Side-chain swaps in a minibinder against a bacterial aspartic protease

A phenylalanine on a β-strand marked the site, offering a binder both an aromatic ring to lean on and a backbone to pair with. It belonged to the target, a bacterial clan AA aspartic protease of the AF_0612 family.

Target sequence: MGEVRTTLLLANTLDASKPGLEVDGLVDTGAVMPMLPRDVIDKLEIPIIDKAIVTLANEKSEEMDVAGPITMTIGDRKMFGSCLVGAVKSESLIGQIVLESLDLIVDCARGALRTRPESPAYPSYKLKSCQFDH

Starting binder, 86 residues: MSEIEKIYEKIEKLFEKYAKKGEELRVRLDYDEENGRVYGEAILRLPKGIAASKQIFVKKLSEFFEAVKEFLKFAYNIMYEELKKQ

In silico complex, binder last:
């Protein structure tokens, strides 16, 4: 089972006059937030809106910029959100929030993302979910 | 009822008051009492494959509801502008 990759269309949510950018996104189900390279964020002129403390694989914490709002499109599904800003020319990572927001699942047998089954299954009713720490 | 449950109830009532048919809201909240940090995730999905999401970081549990409310205002505005284009 190899890497799962998909075409990710990126755009500046606040300035539609700027052309979008296609990147090859690597699905990383171990990550919560998407992460995009700084050169991509700079090219799209997406604002830095916050900072986040991220625990790296070596267990050290690092402060990373958060950029947004950014428009992210995979296939016919589009979302507005934010992302962590990674190093120049690093991988574009698709995290759990993107998959959950766009209702996409990993098809391990095909090494690809796919939508829910083809029935009329796009949710058309109100749902909510809540989680408690305890 | 715990304070967290009261916050979820407030969010639920807010969403039920203004939500249209086919819209979905998911909210998760993790409260780190030891360090006084609140982490949250909010995802709003509309029909036609359009969504918005926000990671919420606040220093007090009492701030979480207002953060979700601000997210919903922003998300509804931007997502309905996108729907008009279709």
């Amino acid at each position: 089972m190899g890497e799962v990759r998909t075409t990710l269309l990126l755009a500046n949510t606040l300035d539609a006059s700027k052309p979008g950018l296609e990147v090859d996104g690597l699905v990383d189900t171990g990550a919560v937030m998407p992460m995009l390279p700084r050169d991509v964020i700079d090219k799209l002129e997406i604002p830095i809106i916050d900072k986040a403390i991220v625990t790296l694989a070596n267990e050290k914490s690092e402060e990373m910029d958060v950029a947004g709002p950014i428009t992210m499109t995979i296939g016919d599904r589009k979302m507005f959100g934010s992302c962590l800003v990674g190093a120049v020319k690093s991988e574009s990572l698709i995290g759990q929030i993107v998959l959950e927001s766009l209702d996409l699942i990993v098809d391990c047998a095909r090494g690809a993302l796919r939508t829910r089954p083809e029935s009329p299954a796009y949710p058309s009713y109100k749902l909510k979910s809540c989680q408690f720490d305890h | 009822m715990s304070e967290i449950e009261k916050i979820y109830e407030k969010i639920e009532k807010l969403f039920e008051k203004y939500a249209k048919k086919g819209e979905e809201l998911r909210v998760r909240l993790d409260y780190d009492e030891e360090n006084g940090r609140v982490y949250g995730e909010a995802i709003l999905r509309l029909p036609k494959g359009i969504a918005a999401s926000k990671q919420i970081f606040v220093k007090k549990l009492s701030e979480f509801f207002e953060a979700v409310k601000e997210f919903l205002k922003f998300a509804y505005n931007i997502m309905y502008e996108e729907l008009k284009k279709q």

All structures and outcomes were computed rather than measured, and each comparison reflects how a structure prediction model rated the interface.

At the start, the binder's third strand paired with target K78 and F80, while its second helix covered the F80 ring. Its second strand lay against the target helix bearing I97, E100 and S101. Every swap was made in the binder, and each mutant was built on and compared with the best design so far, called the baseline.

Mutant 1. E24D, K48M, I50V and A52L came together. Binder A52 had rested on target F80, while E24 had only grazed target P123 and Y125, K48 target D76, and I50 target K78 and F80. The calculation disfavored the mutant. Binder D24 gained a hydrogen bond to target Q131, but the binder shifted and its second helix lost contacts with target T13, P69 and F80. Those losses may have outweighed the gains.

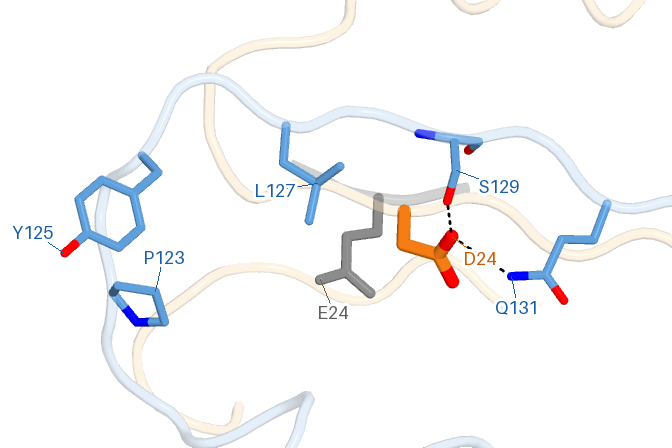
E24D is shown near target P123, Y125 and Q131, with the old side chain gray, the new one orange and target residues blue. The close-ups each come from a single predicted structure, whose polar contacts are dashed; some don't hold up in repeat predictions, and the text doesn't count them.

Mutant 2. K21P changed a loop residue with no lasting target contact, and E41N changed one that lay on target I97, close to target E100. This pair was favored and became the baseline. In a shifted pose, binder N41 still met I97, and P21 brushed target L127. Relief of repulsion between the two glutamates is a plausible reason, although the proline may also have helped by stiffening its loop.

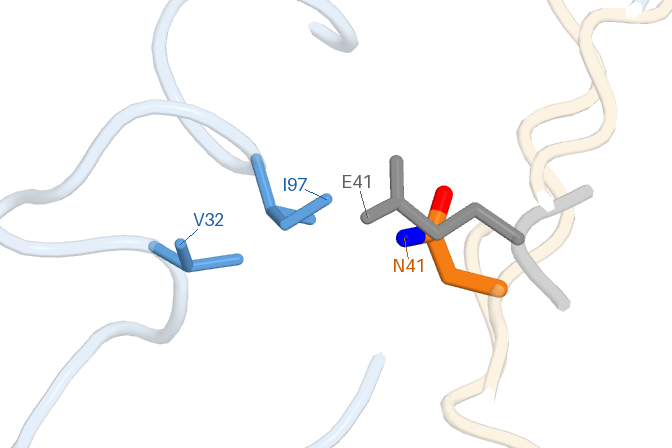
E41N is shown beside target V32 and I97.

Mutant 3. G49N added a side chain to a loop residue whose backbone had hydrogen-bonded to that of target K78. The calculation favored the swap, and it was carried forward. The asparagine kept the backbone bond, formed a hydrogen bond to target D76 and lay against target R77. It probably secured the end of the paired strands with contacts that glycine could not supply.

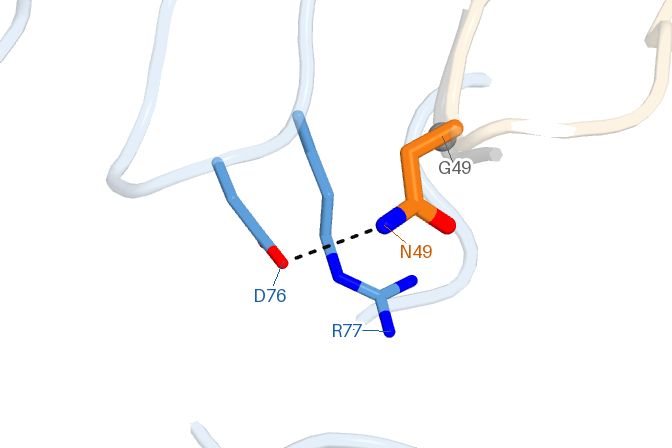
G49N is shown with target D76 and R77.

Mutant 4. A19W accompanied I50D, A51L and S53W in the third strand. Binder A19 had no regular partner, and I50 skimmed target K78 and F80. Binder A51 and S53 made the backbone pairing with that strand, with A51 also against target S101. The mutant was strongly disfavored. It could not be placed reliably on the target, so crowding of the paired strands by larger side chains remains only an inference.

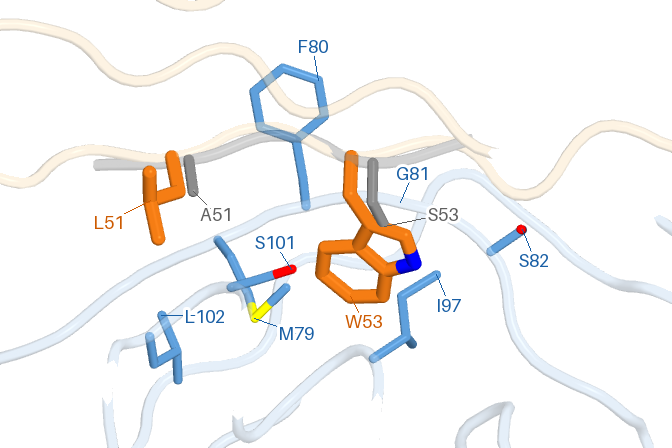
S53W and A51L are shown with target M79, F80, I97 and S101.

Mutant 5. A51K and S53V altered just the two residues that paired with target F80, the first of which also met target K78 and S101. The calculation disfavored them by a wide margin. Again no dependable pose emerged. A long, charged lysine may have fitted poorly where a methyl group had sat, but its effect could not be separated from the valine's.

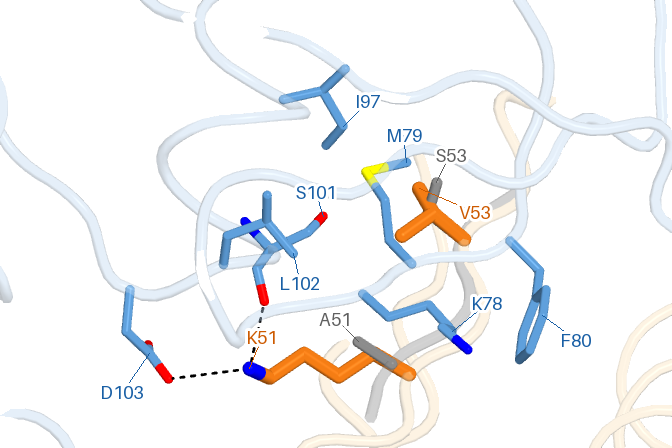
A51K and S53V are shown among target K78, F80, I97 and S101.

Mutant 6. Y8L, R45E, F57Y and F74D were combined. Binder R45 had formed a salt bridge with target D103 and a hydrogen bond to the target E100 backbone. Binder Y8, F57 and F74 had touched target F132, A52 and P69, respectively. This set was disfavored. The pose moved, binder D74 found no partner, and E45 put a negative charge beside target D103. Turning attraction into repulsion likely contributed, despite new backbone bonds from the binder's first strand to target S124 and K126.

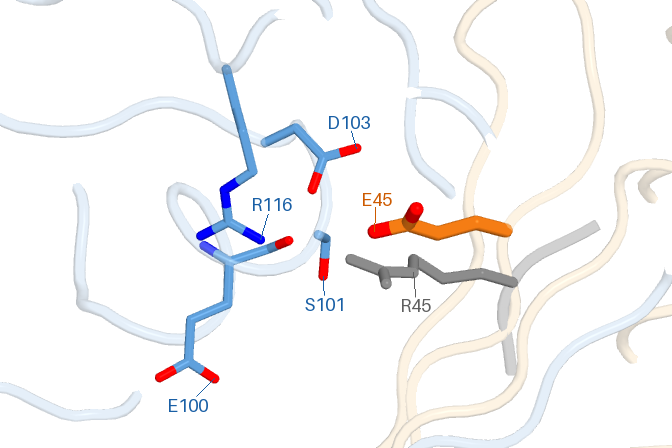
R45E is shown near target E100, S101, D103 and R116.

Mutant 7. The swaps were K20M, S53D, M79Y and E82Q. Binder K20 had been free of the target, S53 had paired with target F80, and binder M79 and E82 had lain against that phenylalanine, with E82 also salt-bridged to target K78. The calculation heavily disfavored the result. The binder moved, its Y79 hydrogen-bonded to target D50, and its D53 and Q82 held no lasting contacts. Losing both a strand bond and the salt bridge could account for the drop.

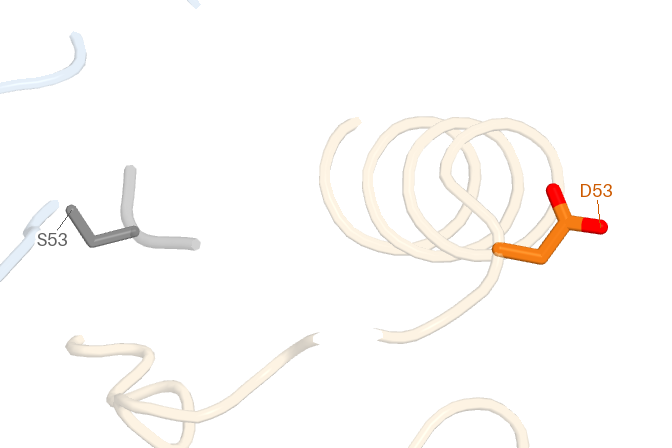
S53D is shown with the old binder laid onto the new pose and no target residue near enough to draw.

Mutant 8. I11V, K20L and E23D changed residues without stable target contacts, while E82R replaced the salt-bridge partner of target K78. The mutant was disfavored relative to the baseline. Binder R82 still touched target F80 and reached the backbone of target T13, but the bridge was gone. An acid probably suited the neighboring lysine better.

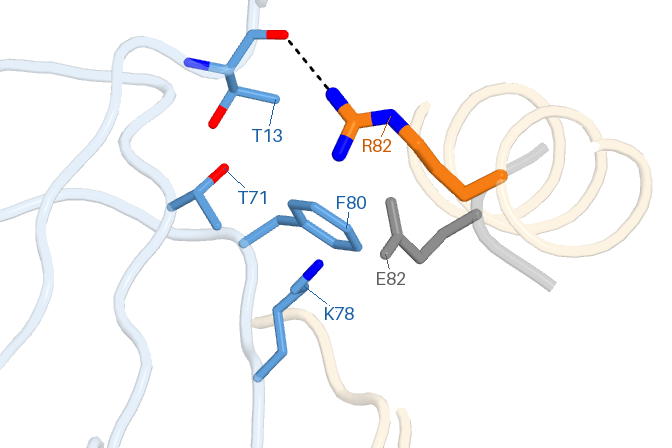
E82R is shown with target T13, K78 and F80.

Mutant 9. A51S added a hydroxyl to the small side chain resting on target S101. The calculation disfavored it. The serine preserved the strand pairing and even hydrogen-bonded to the S101 backbone, so the local contacts did not explain the loss. Stripping water from the hydroxyl may have cost more than the bond repaid, and binder R26 also came near the like-charged target R116.

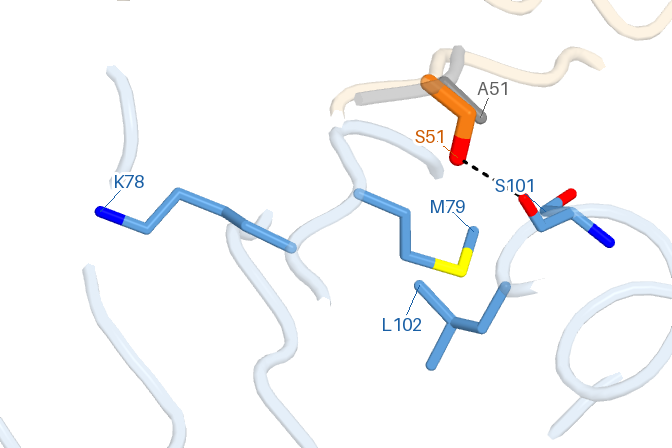
A51S is shown beside target K78, M79, S101 and L102.

Mutant 10. E16L and Y39E, at positions lacking steady contacts, joined I50L and M79L. Binder I50 had only skimmed target K78 and F80, and binder M79 had leaned on F80. The combination was favored, and all four swaps entered the baseline. Binder L50 now pressed against target K78, and L79 stayed on F80. As the pose adjusted, binder Y8, E12 and A19 met target L127, Y125 and P123, respectively, while binder F74 left target P69. Broader packing may explain the gain, though no single swap could be credited.

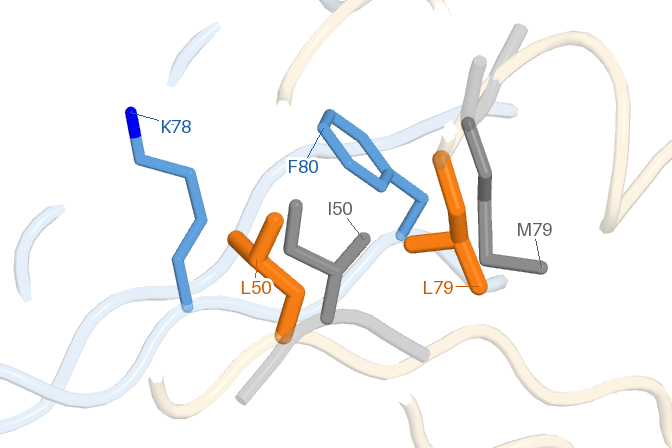
I50L and M79L are shown with target K78 and F80.

Mutant 11. K20R exchanged one basic residue for another at a loop position that grazed target P123. The calculation was indifferent, and the baseline stood. Arginine made the same glancing contact, which suggests that this peripheral site did little to distinguish the two.

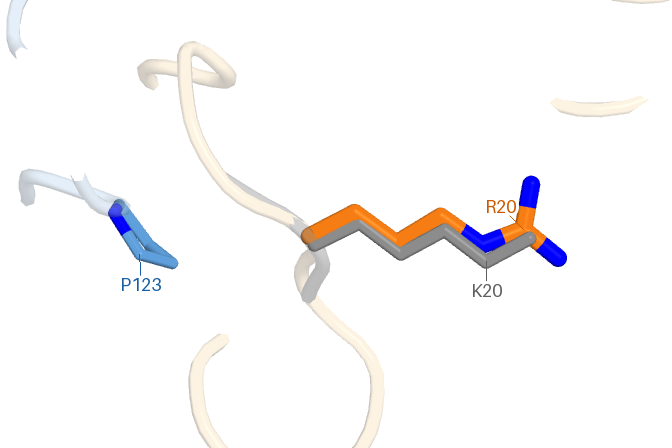
K20R is shown next to target P123.

Mutant 12. V27W enlarged a first-strand residue whose backbone paired with target K126 and K128. It was neither favored nor disfavored, and was not kept. The tryptophan lay on target L127, but the backbone bonds at this position and the salt bridge from binder E24 to target K126 disappeared. Gains and losses apparently offset each other.

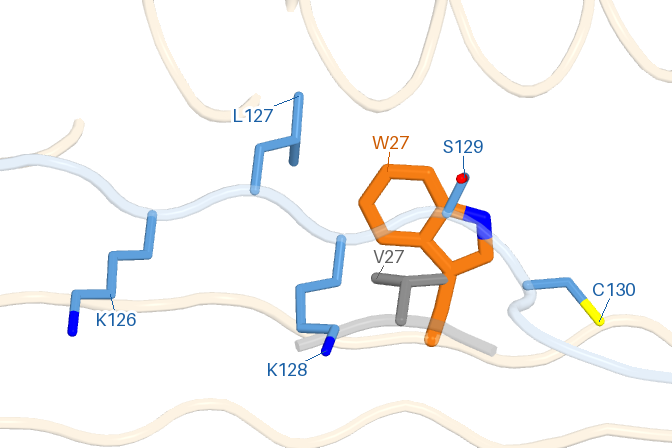
V27W is shown along target K126, L127, K128 and C130.

Mutant 13. G22K, R45H, A51Y and F57V were introduced together. Binder G22 had brushed the target loop from P120 to P123, R45 had bridged to target D103, A51 had sat on target S101, and F57 on target A52. The mutant was sharply disfavored. Binder Y51 made extensive contacts, including hydrogen bonds to target R77 and D103, yet the pose shifted and the salt bridges to target D103 and K126 were lost. Accommodating the ring may have displaced the binder, although the other swaps could share the blame.

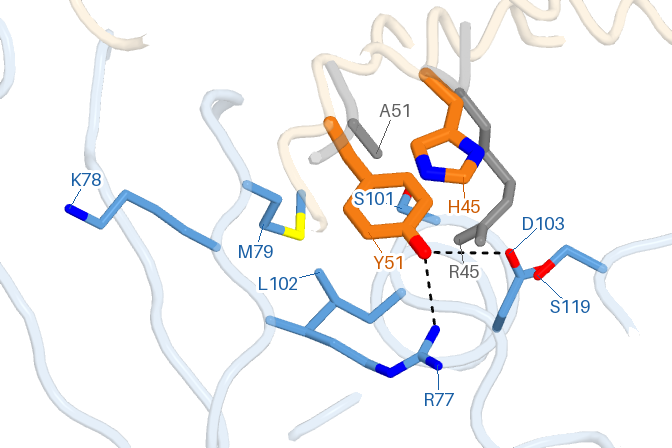
A51Y and R45H are shown among target R77, M79, S101 and D103.

Mutant 14. N41I and E82F put hydrophobic side chains in place of the asparagine on target I97 and the glutamate on target K78 and F80. The calculation strongly disfavored the pair. No trustworthy pose was available to explain why. Removal of the salt bridge would fit mutants 7 and 8, but the isoleucine may also have mattered.

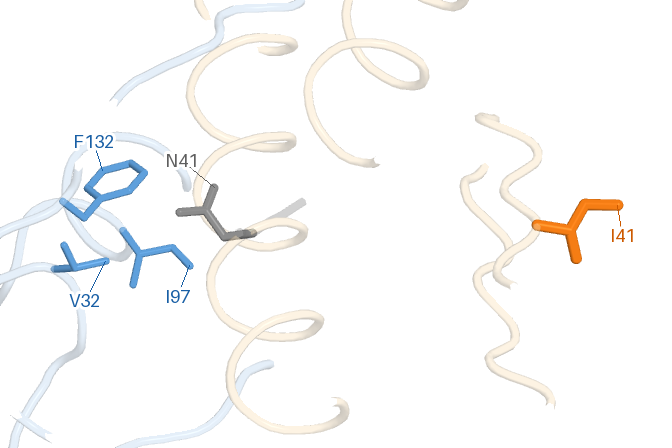
N41I is shown near target V32, I97 and F132, with the mutant laid onto the earlier design's pose.

Mutant 15. L50S put a small polar residue in place of the leucine lying against target K78. This single swap was greatly disfavored. Serine scarcely reached K78, and farther along the strand binder S53 and F57 lost their hold on target I97 and A52. The leucine likely steadied the whole strand by packing against the hydrocarbon part of the lysine.

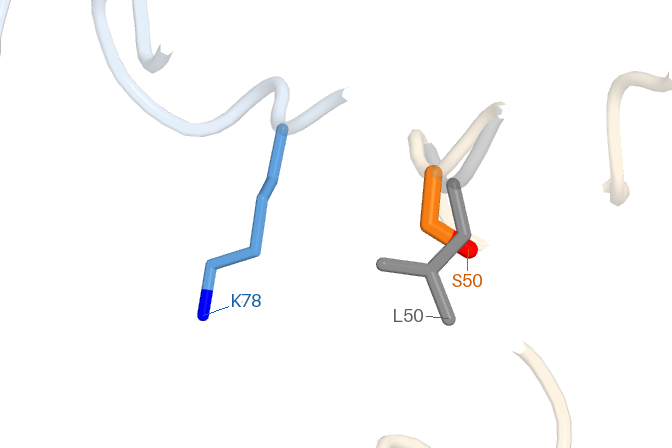
L50S is shown beside target K78.

Mutant 16. E24Q and E82D altered the salt-bridge partners of target K126 and K78. Alongside them, A52I changed a residue grazing target F80, and S53Q one that paired with F80 and touched target I97. The calculation disfavored this mutant by a large margin. Binder Q53 kept its contacts and added target M79 and S82, but binder Q24 and D82 disengaged. The lost bridges probably mattered, with aspartate perhaps too short to reach K78.

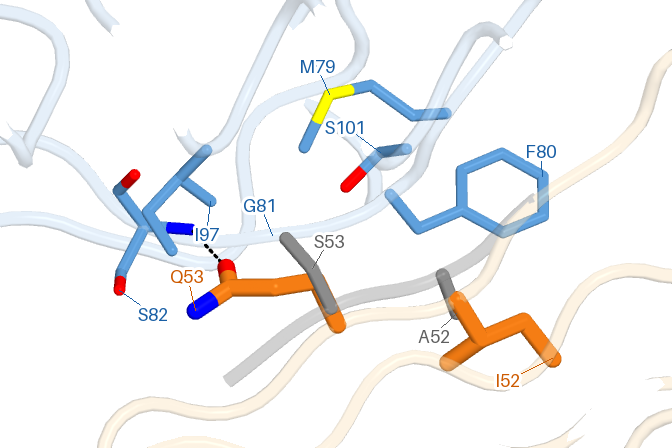
S53Q and A52I are shown with target M79, F80, S82 and I97.

The best design was mutant 10, which carried E16L, K21P, Y39E, E41N, G49N, I50L and M79L. The calculation favored it strongly over the start and predicted its interface with confidence.

Final binder: MSEIEKIYEKIEKLFLKYAKPGEELRVRLDYDEENGRVEGNAILRLPKNLAASKQIFVKKLSEFFEAVKEFLKFAYNILYEELKKQ

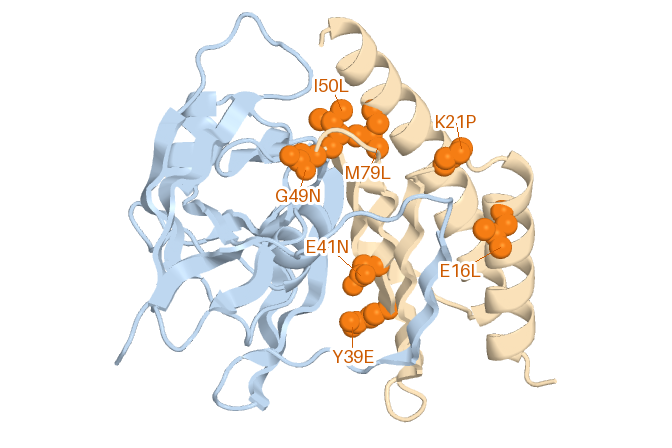
The whole final complex is shown with the target pale blue, the binder pale orange and side chains that differ from the start as orange spheres.

The predictions favored a binder that paired with two target strands: binder positions 49, 51 and 53 along target K78 to F80, and positions 23, 25 and 27 along target S124 to K128. Single swaps gave the firmest side-chain preferences, namely asparagine over glycine at binder position 49, leucine over serine at 50, and alanine over serine at 51.

Evidence from combined swaps was less certain. It pointed to a small serine at binder position 53, a neutral asparagine at 41 on target I97, arginine at 45 for target D103, and glutamates at 24 and 82 for target K126 and K78. In the final model, hydrophobic residues at binder positions 78 and 79 covered target F80. The predictions argued against bulk or charge at binder positions 51 and 53, acids at 41 or 45 facing the target's own acids, and new local contacts gained at the expense of strand pairing and salt bridges.